How can a small helical protein grip a surface that mixes charged, polar and oily side chains? Charges need partners, while nonpolar patches need covering. The target is an antitoxin Xre/MbcA/ParS-like toxin-binding domain-containing protein from Marinobacter, and its mostly helical site presents arginine and lysine alongside leucine, isoleucine and aromatic rings. All structures and changes in binding described here are computed predictions, not measurements.

Target sequence: MSSESTDRTLTQNDQIGLRTVIRIMDKWGLDTACQAQLIHVDSETLSSPQSLPCFNNEQRSRVSYLLNIHASLRDLFQNPENQYGFMSAVNHNPPFYGQSPLDLILSGEPSALKEVFYHLERVKYGQ

Starting 65-residue minibinder: MSYLYEELARLFEELAEAVEKEDLESALEVLKEIMEVARKNFKDDEDIIEEIYAAGMSIIEKAAN

A model of the two together, with the target as the first chain:
Amino acid sequence: MSSESTDRTLTQNDQIGLRTVIRIMDKWGLDTACQAQLIHVDSETLSSPQSLPCFNNEQRSRVSYLLNIHASLRDLFQNPENQYGFMSAVNHNPPFYGQSPLDLILSGEPSALKEVFYHLERVKYGQ
Amino acid sequence: MSYLYEELARLFEELAEAVEKEDLESALEVLKEIMEVARKNFKDDEDIIEEIYAAGMSIIEKAAN
Repeated sequence: MSSESTDRTLTQNDQIGLRTVIRIMDKWGLDTACQAQLIHVDSETLSSPQSLPCFNNEQRSRVSYLLNIHASLRDLFQNPENQYGFMSAVNHNPPFYGQSPLDLILSGEPSALKEVFYHLERVKYGQ
Repeated sequence: MSYLYEELARLFEELAEAVEKEDLESALEVLKEIMEVARKNFKDDEDIIEEIYAAGMSIIEKAAN
């Protein structure tokens, strides 16, 4: 009897989502510790995504926002240099208030990912 | 507002269902839809596009084992 058989209800979707956002976070220059912090998984899970039993609701929400943030950045910036520059540059507008978007999402604030995503969507549609 | 994770998750579930039914033609059509969504949202991010493609093919290949 193993705990893995109990986890047979996990969806491959969470493992696919994890592998995808690891690629995104790598592109943002986040090291393993920052990636683990951001999505609330341990570092060993990042090294072996197939071992993930499934996301809890918080983890799935964070992964969903990361996917949406990256997609919004791709819509807003044709040049990857401008996309990565946006994520790392100090931004004085709400919700950043003198932090970079990366600083904000790594701050530990529970709503940080949502705030970055909605900021990007406002920029994209609200001019 | 579109939530990309939910859209991709639904399509991957459809892919898994087609594979479970051993309906390869439907599975390949669903994979095509997955890749259309991926390219719409990630454009020329080829490493991310390839990761999504590899995930879809892994599901199909697991059924072949």

Mutations always belong to the binder. Each design is made from, and compared with, the parent sequence, meaning the best one so far.

Design 1. E20, in the binder's first helix, has no steady contact with the target. What does the charge reversal E20K do?

Result. The design is predicted to bind worse, with no reliable pose. The contacts do not explain this, though added positive charge may suit an arginine-rich site poorly.

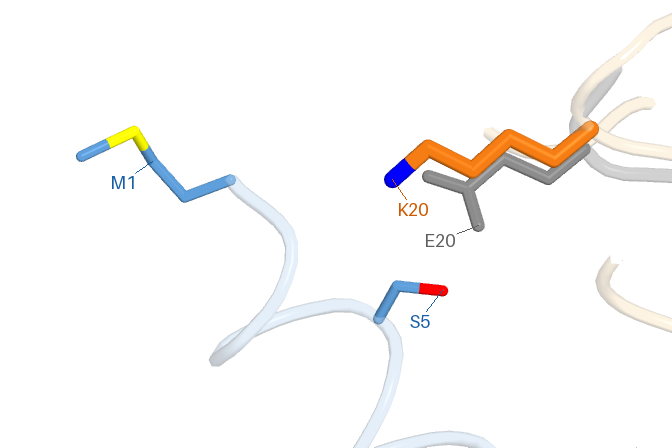
E20K near target M1 and S5, with the old side chain gray, the new one orange and target residues blue. The close-ups each come from a single predicted structure, whose polar contacts are dashed; only those that persist from model to model count as bonds in the text.

Design 2. Binder M1 rests on target F117 and Y118. Y5, in the first helix, hydrogen-bonds to target D14 and lies against R60, V63, S64 and L67. How does M1S with Y5L fare?

Result. Predicted binding is worse, and the placement is uncertain. Both side chains shrink, plausibly giving up packing, but their effects cannot be separated.

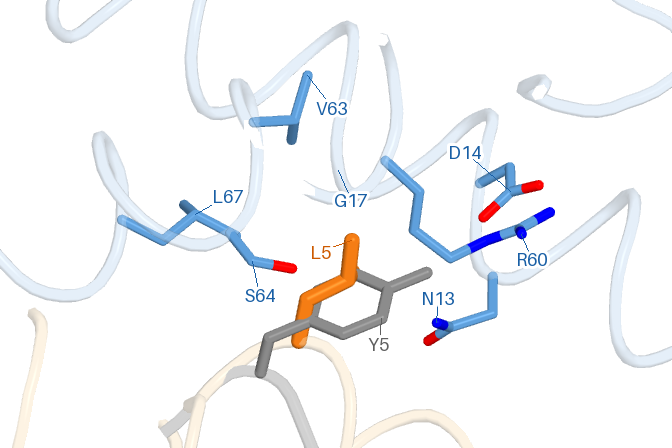
Y5L among target D14, R60, V63, S64 and L67.

Design 3. Loop residue D44 forms a salt bridge with target R74, and D47, in the third helix, forms one with target K27. What follows from D44A plus D47E?

Result. The pair is predicted to bind far worse, and no convincing complex emerges. Removing one carboxylate and extending the other may disturb both pairings.

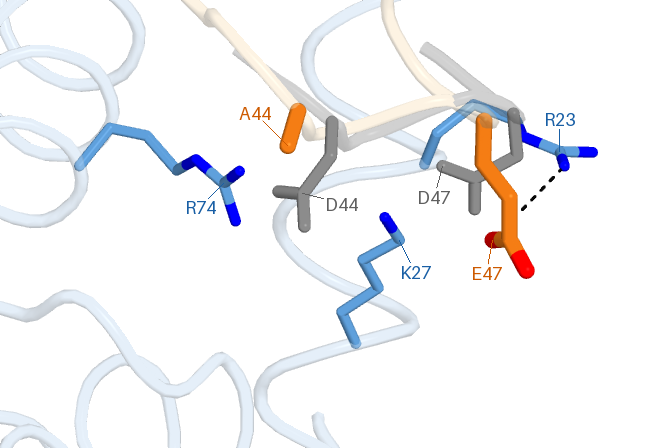
D44A and D47E near target R23, K27 and R74.

Design 4. In the first helix, E6 grazes target S64 and F12 sits against target I16. What is the effect of E6L and F12M together?

Result. The model expects much worse binding and cannot place the binder reliably. Flexible methionine may cover I16 less well than a ring, though the lost negative charge could also matter.

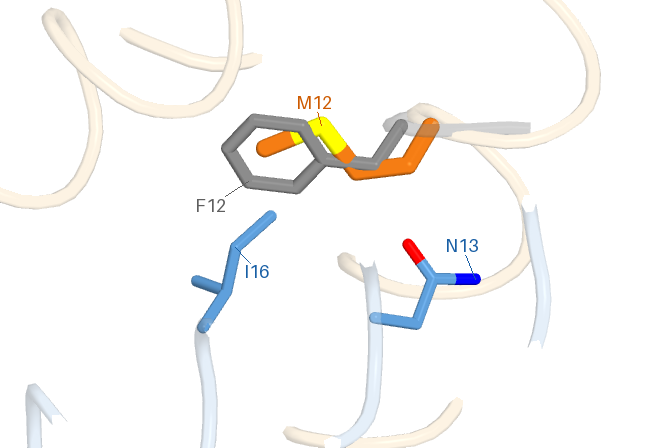
F12M beside target N13 and I16.

Design 5. A55, in the third helix, also meets target I16. How does A55E change things?

Result. This mutation alone is predicted to make binding far worse, leaving no dependable pose. A larger, charged side chain probably fits badly against isoleucine, even with arginine nearby.

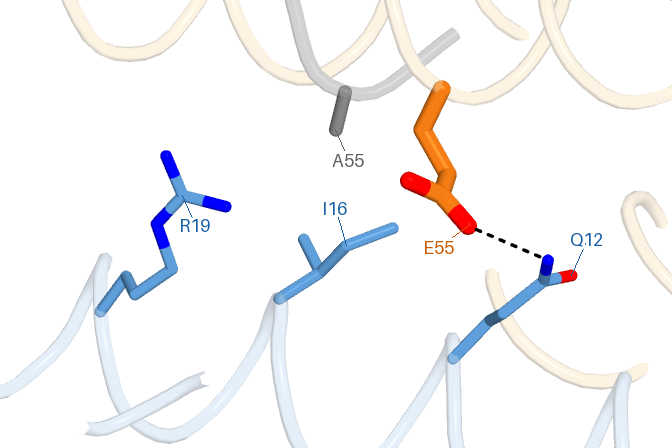
A55E near target Q12, I16 and R19.

Design 6. Binder M1 contacts target F117 and Y118, loop residue F42 leans on target H70 and A71, D47 pairs with target K27, and I59 brushes target Q12 and I16. What happens with M1I, F42M, D47E and I59L?

Result. Although each mutation keeps its broad chemical class, the set is predicted to bind far worse, without a settled pose. Shape may matter, but no single mutation can be blamed.

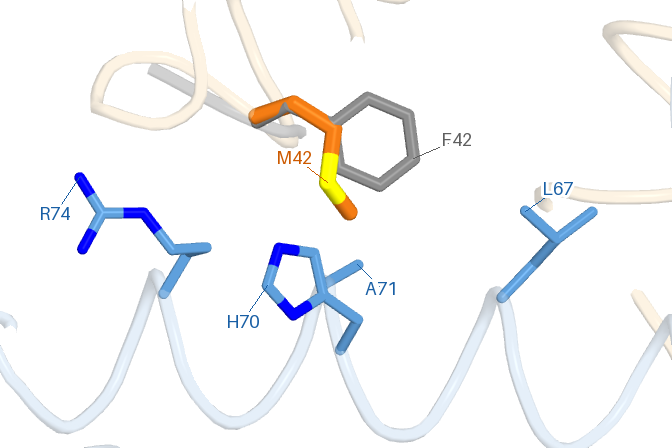
F42M, overlaid on the parent's pose, near target L67, H70, A71 and R74.

Design 7. In the first helix, L8 has no consistent target contact and E13 only skims target N13. What do L8F and E13L do?

Result. The design is predicted to bind far better and becomes the parent sequence. L13 packs against target T9, while F8 still has no steady partner and binder A9 stops packing against target N13. Leucine may suit threonine's methyl group better than glutamate does, or F8 may firm up the binder's core; the credit is unresolved.

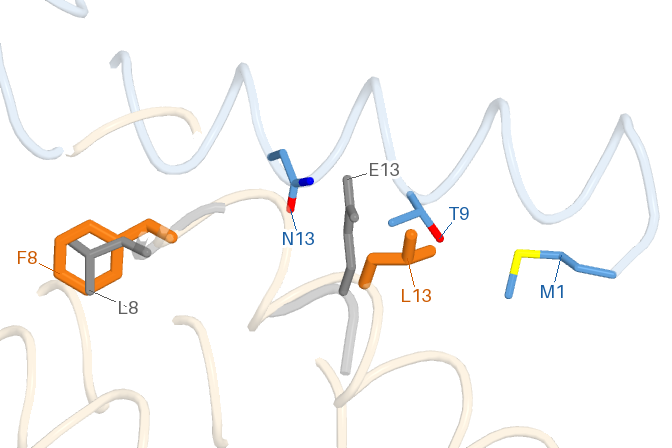
L8F and E13L with target M1, T9 and N13.

Design 8. Loop residue D45 pairs with target K27 and hydrogen-bonds to H70. E51, in the third helix, lies along target R19 and R23 and forms salt bridges with both. How do D45W and E51W perform?

Result. Far worse binding is predicted, with no trustworthy pose. Two bulky rings may crowd the interface, and neither can replace the salt bridges.

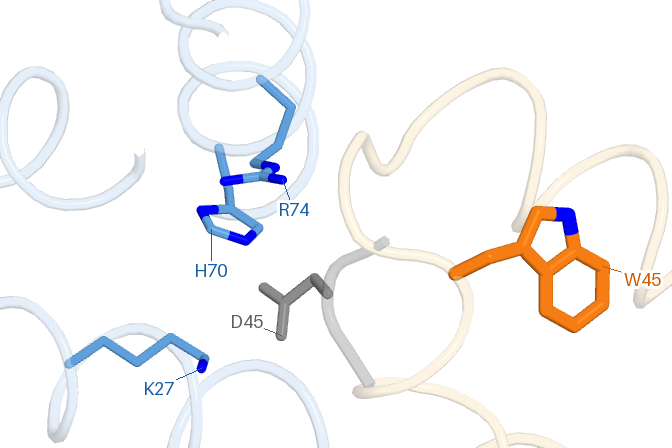
D45W, overlaid on the parent's pose, near target K27, H70 and R74.

Design 9. Binder E17 has no steady partner, E20 now hydrogen-bonds to target S5, E51 bridges target R19 and R23, and I59 grazes target Q12 and I16. What comes of E17Q, E20Q, E51Q and I59L?

Result. The design is expected to bind much worse, and its position is unresolved. Glutamine keeps glutamate's size without its charge, so weaker attraction to the arginines is a plausible cause, though I59L may contribute.

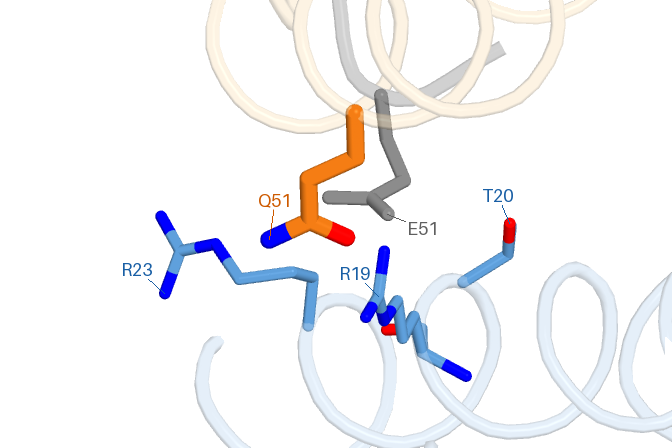
E51Q beside target R19, T20 and R23.

Design 10. Y5 hydrogen-bonds to target D14 and the N13 backbone while filling the patch from R60 to L67. N41, in the second helix, skims target A71 and R74; D45 and D47 both pair with target K27. What about Y5W, N41R, D45T and D47N?

Result. Predicted binding is far worse, with no reliable arrangement. Removing two acids and adding arginine near basic residues may be costly, as may the larger ring at position 5.

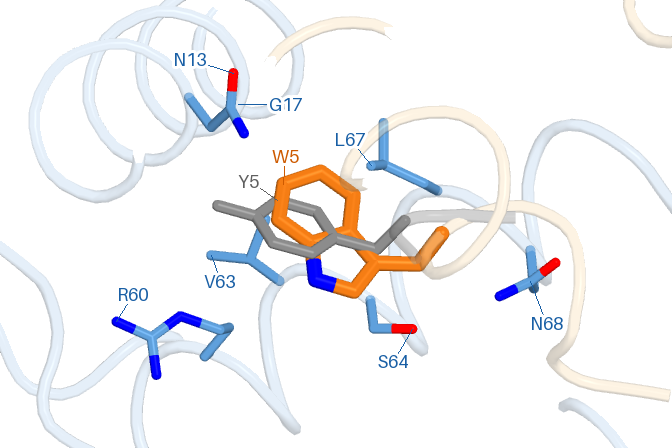
Y5W among target N13, R60, V63, S64 and L67.

Design 11. Y5 has those same hydrogen bonds and covers target R60, V63, S64 and L67. What does Y5E do on its own?

Result. It is predicted to bind far worse and yields no credible pose. Glutamate could in principle pair with R60, but it probably puts charge against nonpolar surface and close to target D14.

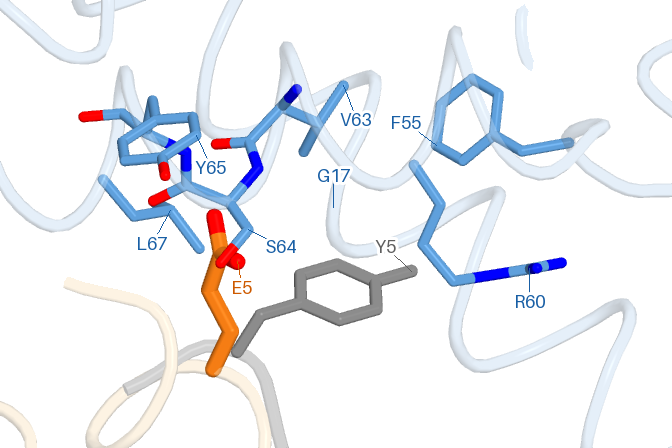
Y5E, overlaid on the parent's pose, near target R60, V63, S64 and L67.

Design 12. The ring of F42 rests against target H70 and A71. How does F42I compare?

Result. The model predicts much worse binding and finds no firm placement. Both residues are hydrophobic, so the flat ring's shape and reach seem to count, consistent with design 6.

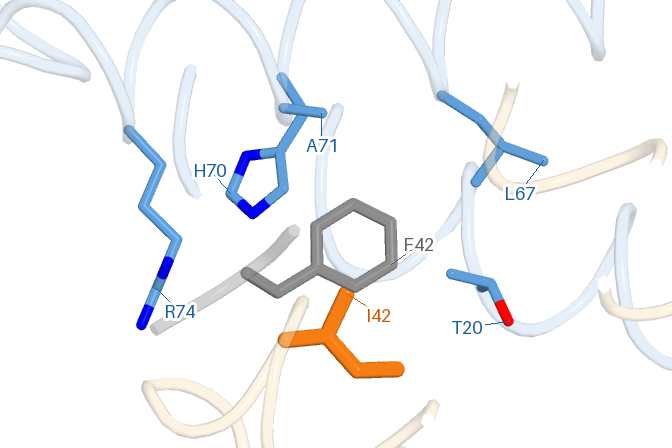
F42I near target T20, L67, H70 and A71.

Design 13. N41 makes only glancing contact with target A71 and R74, while E51 bridges target R19 and R23. What is the net effect of N41Y and E51S?

Result. The pair is predicted to bind far worse. Y41 packs against A71 and R74 and makes a backbone hydrogen bond to target H70, but S51 hardly reaches the arginines. Binder F42 also loses its contact with A71. The lost salt bridges likely outweigh the new packing, though neither mutation is tested alone.

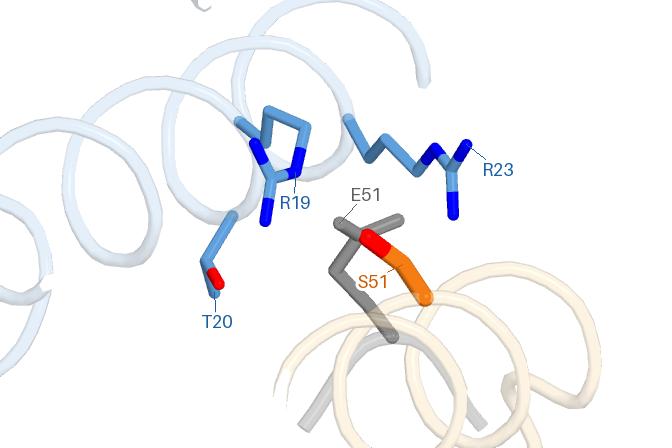
E51S beside target R19, T20 and R23.

Design 14. L13 lies against target T9. What does the polar replacement L13Q do?

Result. Predicted binding is essentially unchanged, and the parent sequence stays. Q13 still meets T9, and binder A9 regains its packing against target N13. The gain in design 7 therefore seems not to require leucine, and may come from removing the charge or from F8.

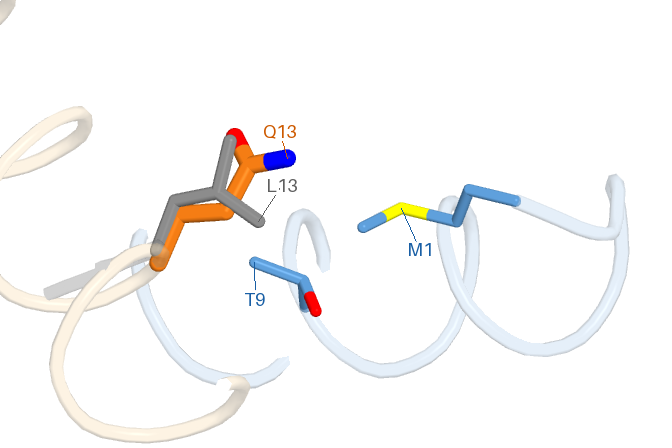
L13Q near target M1 and T9.

Design 15. E51 reaches target R19 and R23, and its neighbor I52 lightly touches target T20. What follows from E51D with I52A?

Result. Binding is predicted to be far worse, with no clear pose. Aspartate keeps the charge but may be too short for both arginines, and alanine may leave a gap in the binder's packing.

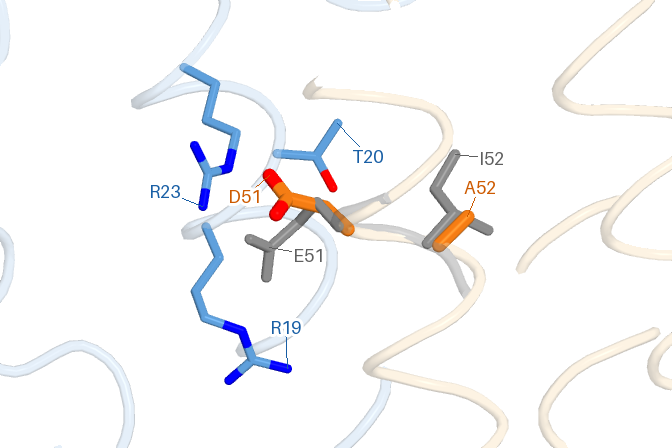
E51D and I52A, overlaid on the parent's pose, near target R19, T20 and R23.

Design 16. D44 pairs with target R74, and I48, in the third helix, contacts target T20 and R23. How do D44E and I48L fare?

Result. These modest swaps are predicted to bind much worse, and the pose becomes uncertain. The contacts give no clear reason, although a longer acid or differently branched side chain might fit poorly.

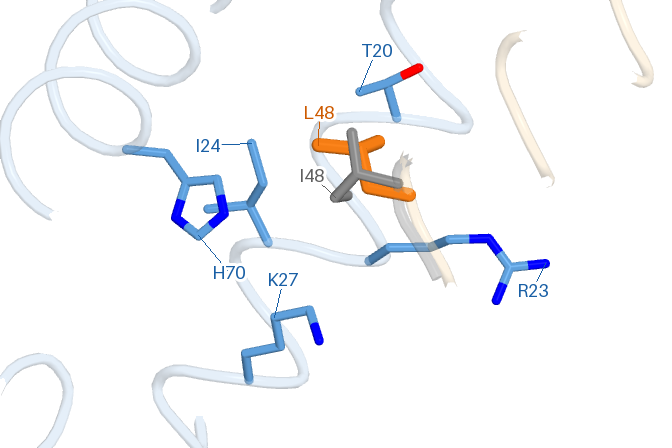
I48L, overlaid on the parent's pose, near target T20, R23, I24 and K27.

Design 17. D45 has a salt bridge to target K27 and a hydrogen bond to H70. What happens with D45L?

Result. This design is predicted to bind better and becomes the parent sequence. L45 packs against target R23 and K27, whose long carbon stems can suit a nonpolar partner. Elsewhere, binder L13 gains target T6 and L10 and binder A16 meets target M1, while F12 loses I16 and two hydrogen bonds to target N13 disappear. The benefit may thus include a broader resettling of the interface.

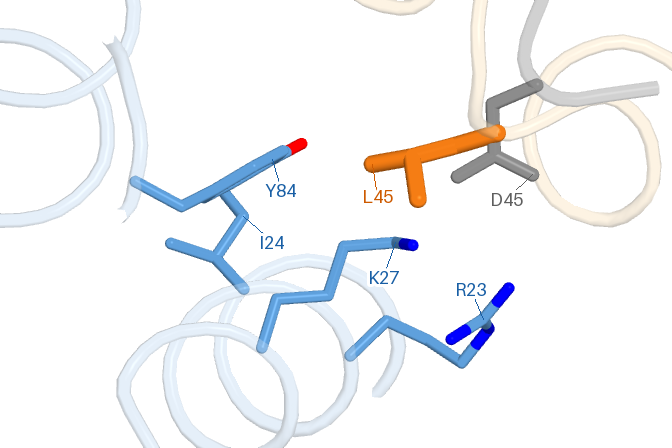
D45L near target R23, I24 and K27, with the earlier binder overlaid on the variant's pose.

Design 18. A9 skims target L10 and N13, and E17 grazes target M1. D44 pairs with target R74 and both hydrogen-bonds to and packs against Y84, while L45 lies on target R23 and K27. What do A9I, E17N, D44N and L45F do?

Result. The prediction is far worse binding. I9 packs against N13, N17 still grazes M1, and F45 adds target I24 and H70, but N44 only brushes target P80. Losing the contacts at position 44, along with two negative charges, may outweigh the extra packing.

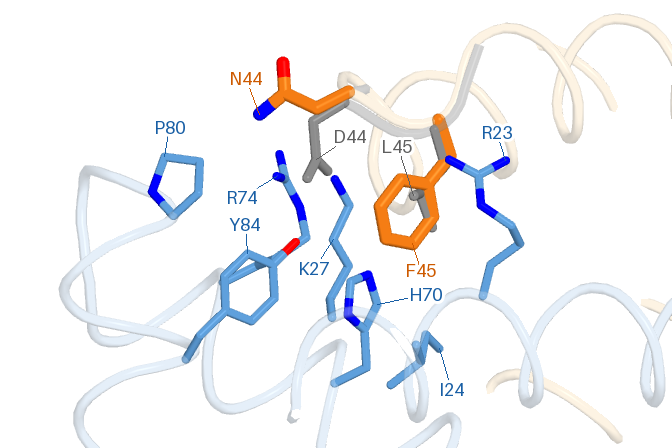
L45F and D44N near target K27, H70, R74 and Y84.

Design 19. Y3, near the binder's start, lightly touches target S64, N68, F117 and Y118. Y5 hydrogen-bonds to target D14 and covers F55, R60, V63, S64 and L67. Loop residue K43 grazes target R74, and I48 meets target T20 and R23. What is the effect of Y3M, Y5L, K43P and I48A?

Result. The combination is predicted to bind better and becomes the parent sequence. M3 packs against S64, Y65, N68 and F117. L5 keeps R60, S64 and L67 and makes a backbone hydrogen bond to target N13. P43 rests on R74, and A48 retains R23. Binder D44 loses its salt bridge but gains a hydrogen bond to target H70.

Methionine may fit more closely, and proline removes a positive charge beside arginine, but no mutation can be credited alone. Y5L also appears in design 2, so its effect depends on context or is masked by the other mutations.

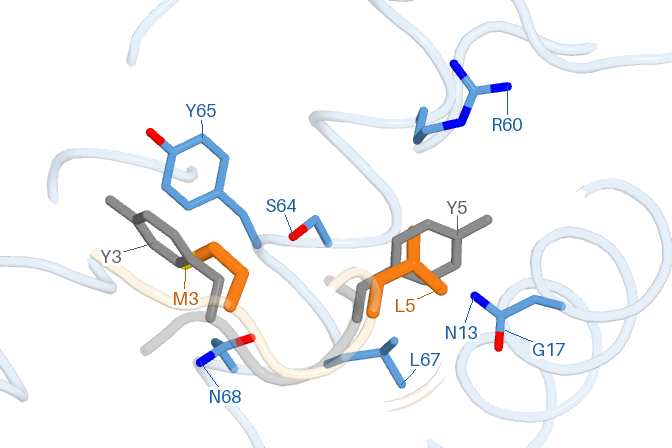
Y3M and Y5L among target R60, S64, Y65, L67 and N68.

Design 19 is the best overall and is predicted to bind far better than the start, with a confidently modelled interface. It carries Y3M, Y5L, L8F, E13L, K43P, D45L and I48A.

Final sequence: MSMLLEEFARLFLELAEAVEKEDLESALEVLKEIMEVARKNFPDLEDAIEEIYAAGMSIIEKAAN

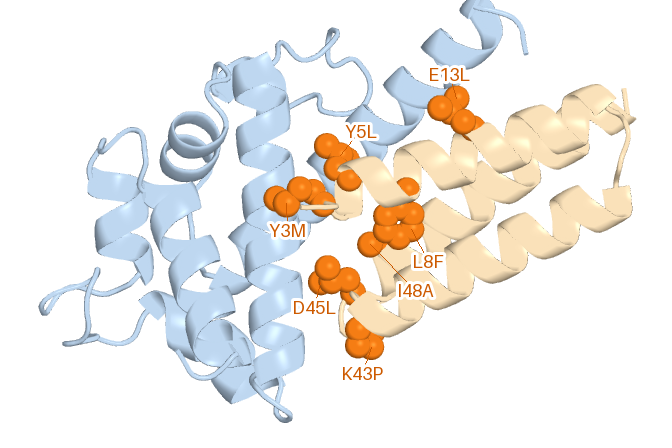
The final complex, with the target pale blue, the binder pale orange and mutated side chains as orange spheres.

What does this target want from a binder? The predictions favor nonpolar side chains at binder positions 1, 3 and 5, covering target F117, Y65 and the patch around S64 and L67. They favor phenylalanine at 42 against target H70 and leucine at 45 against target I24 and K27. Position 13, beside target T9, accepts leucine or glutamine.

They also favor glutamate at 51, bridging target R19 and R23, and aspartate at 44, hydrogen-bonding to target H70 and Y84. Every replacement of these two acids is predicted to bind far worse, though always alongside other mutations.

The clearest things to avoid, each tested alone, are glutamate at 5 or 55, isoleucine at 42 and lysine at 20. Overall, the predictions favor a few well-placed acids surrounded by nonpolar packing, even where that packing replaces a salt bridge.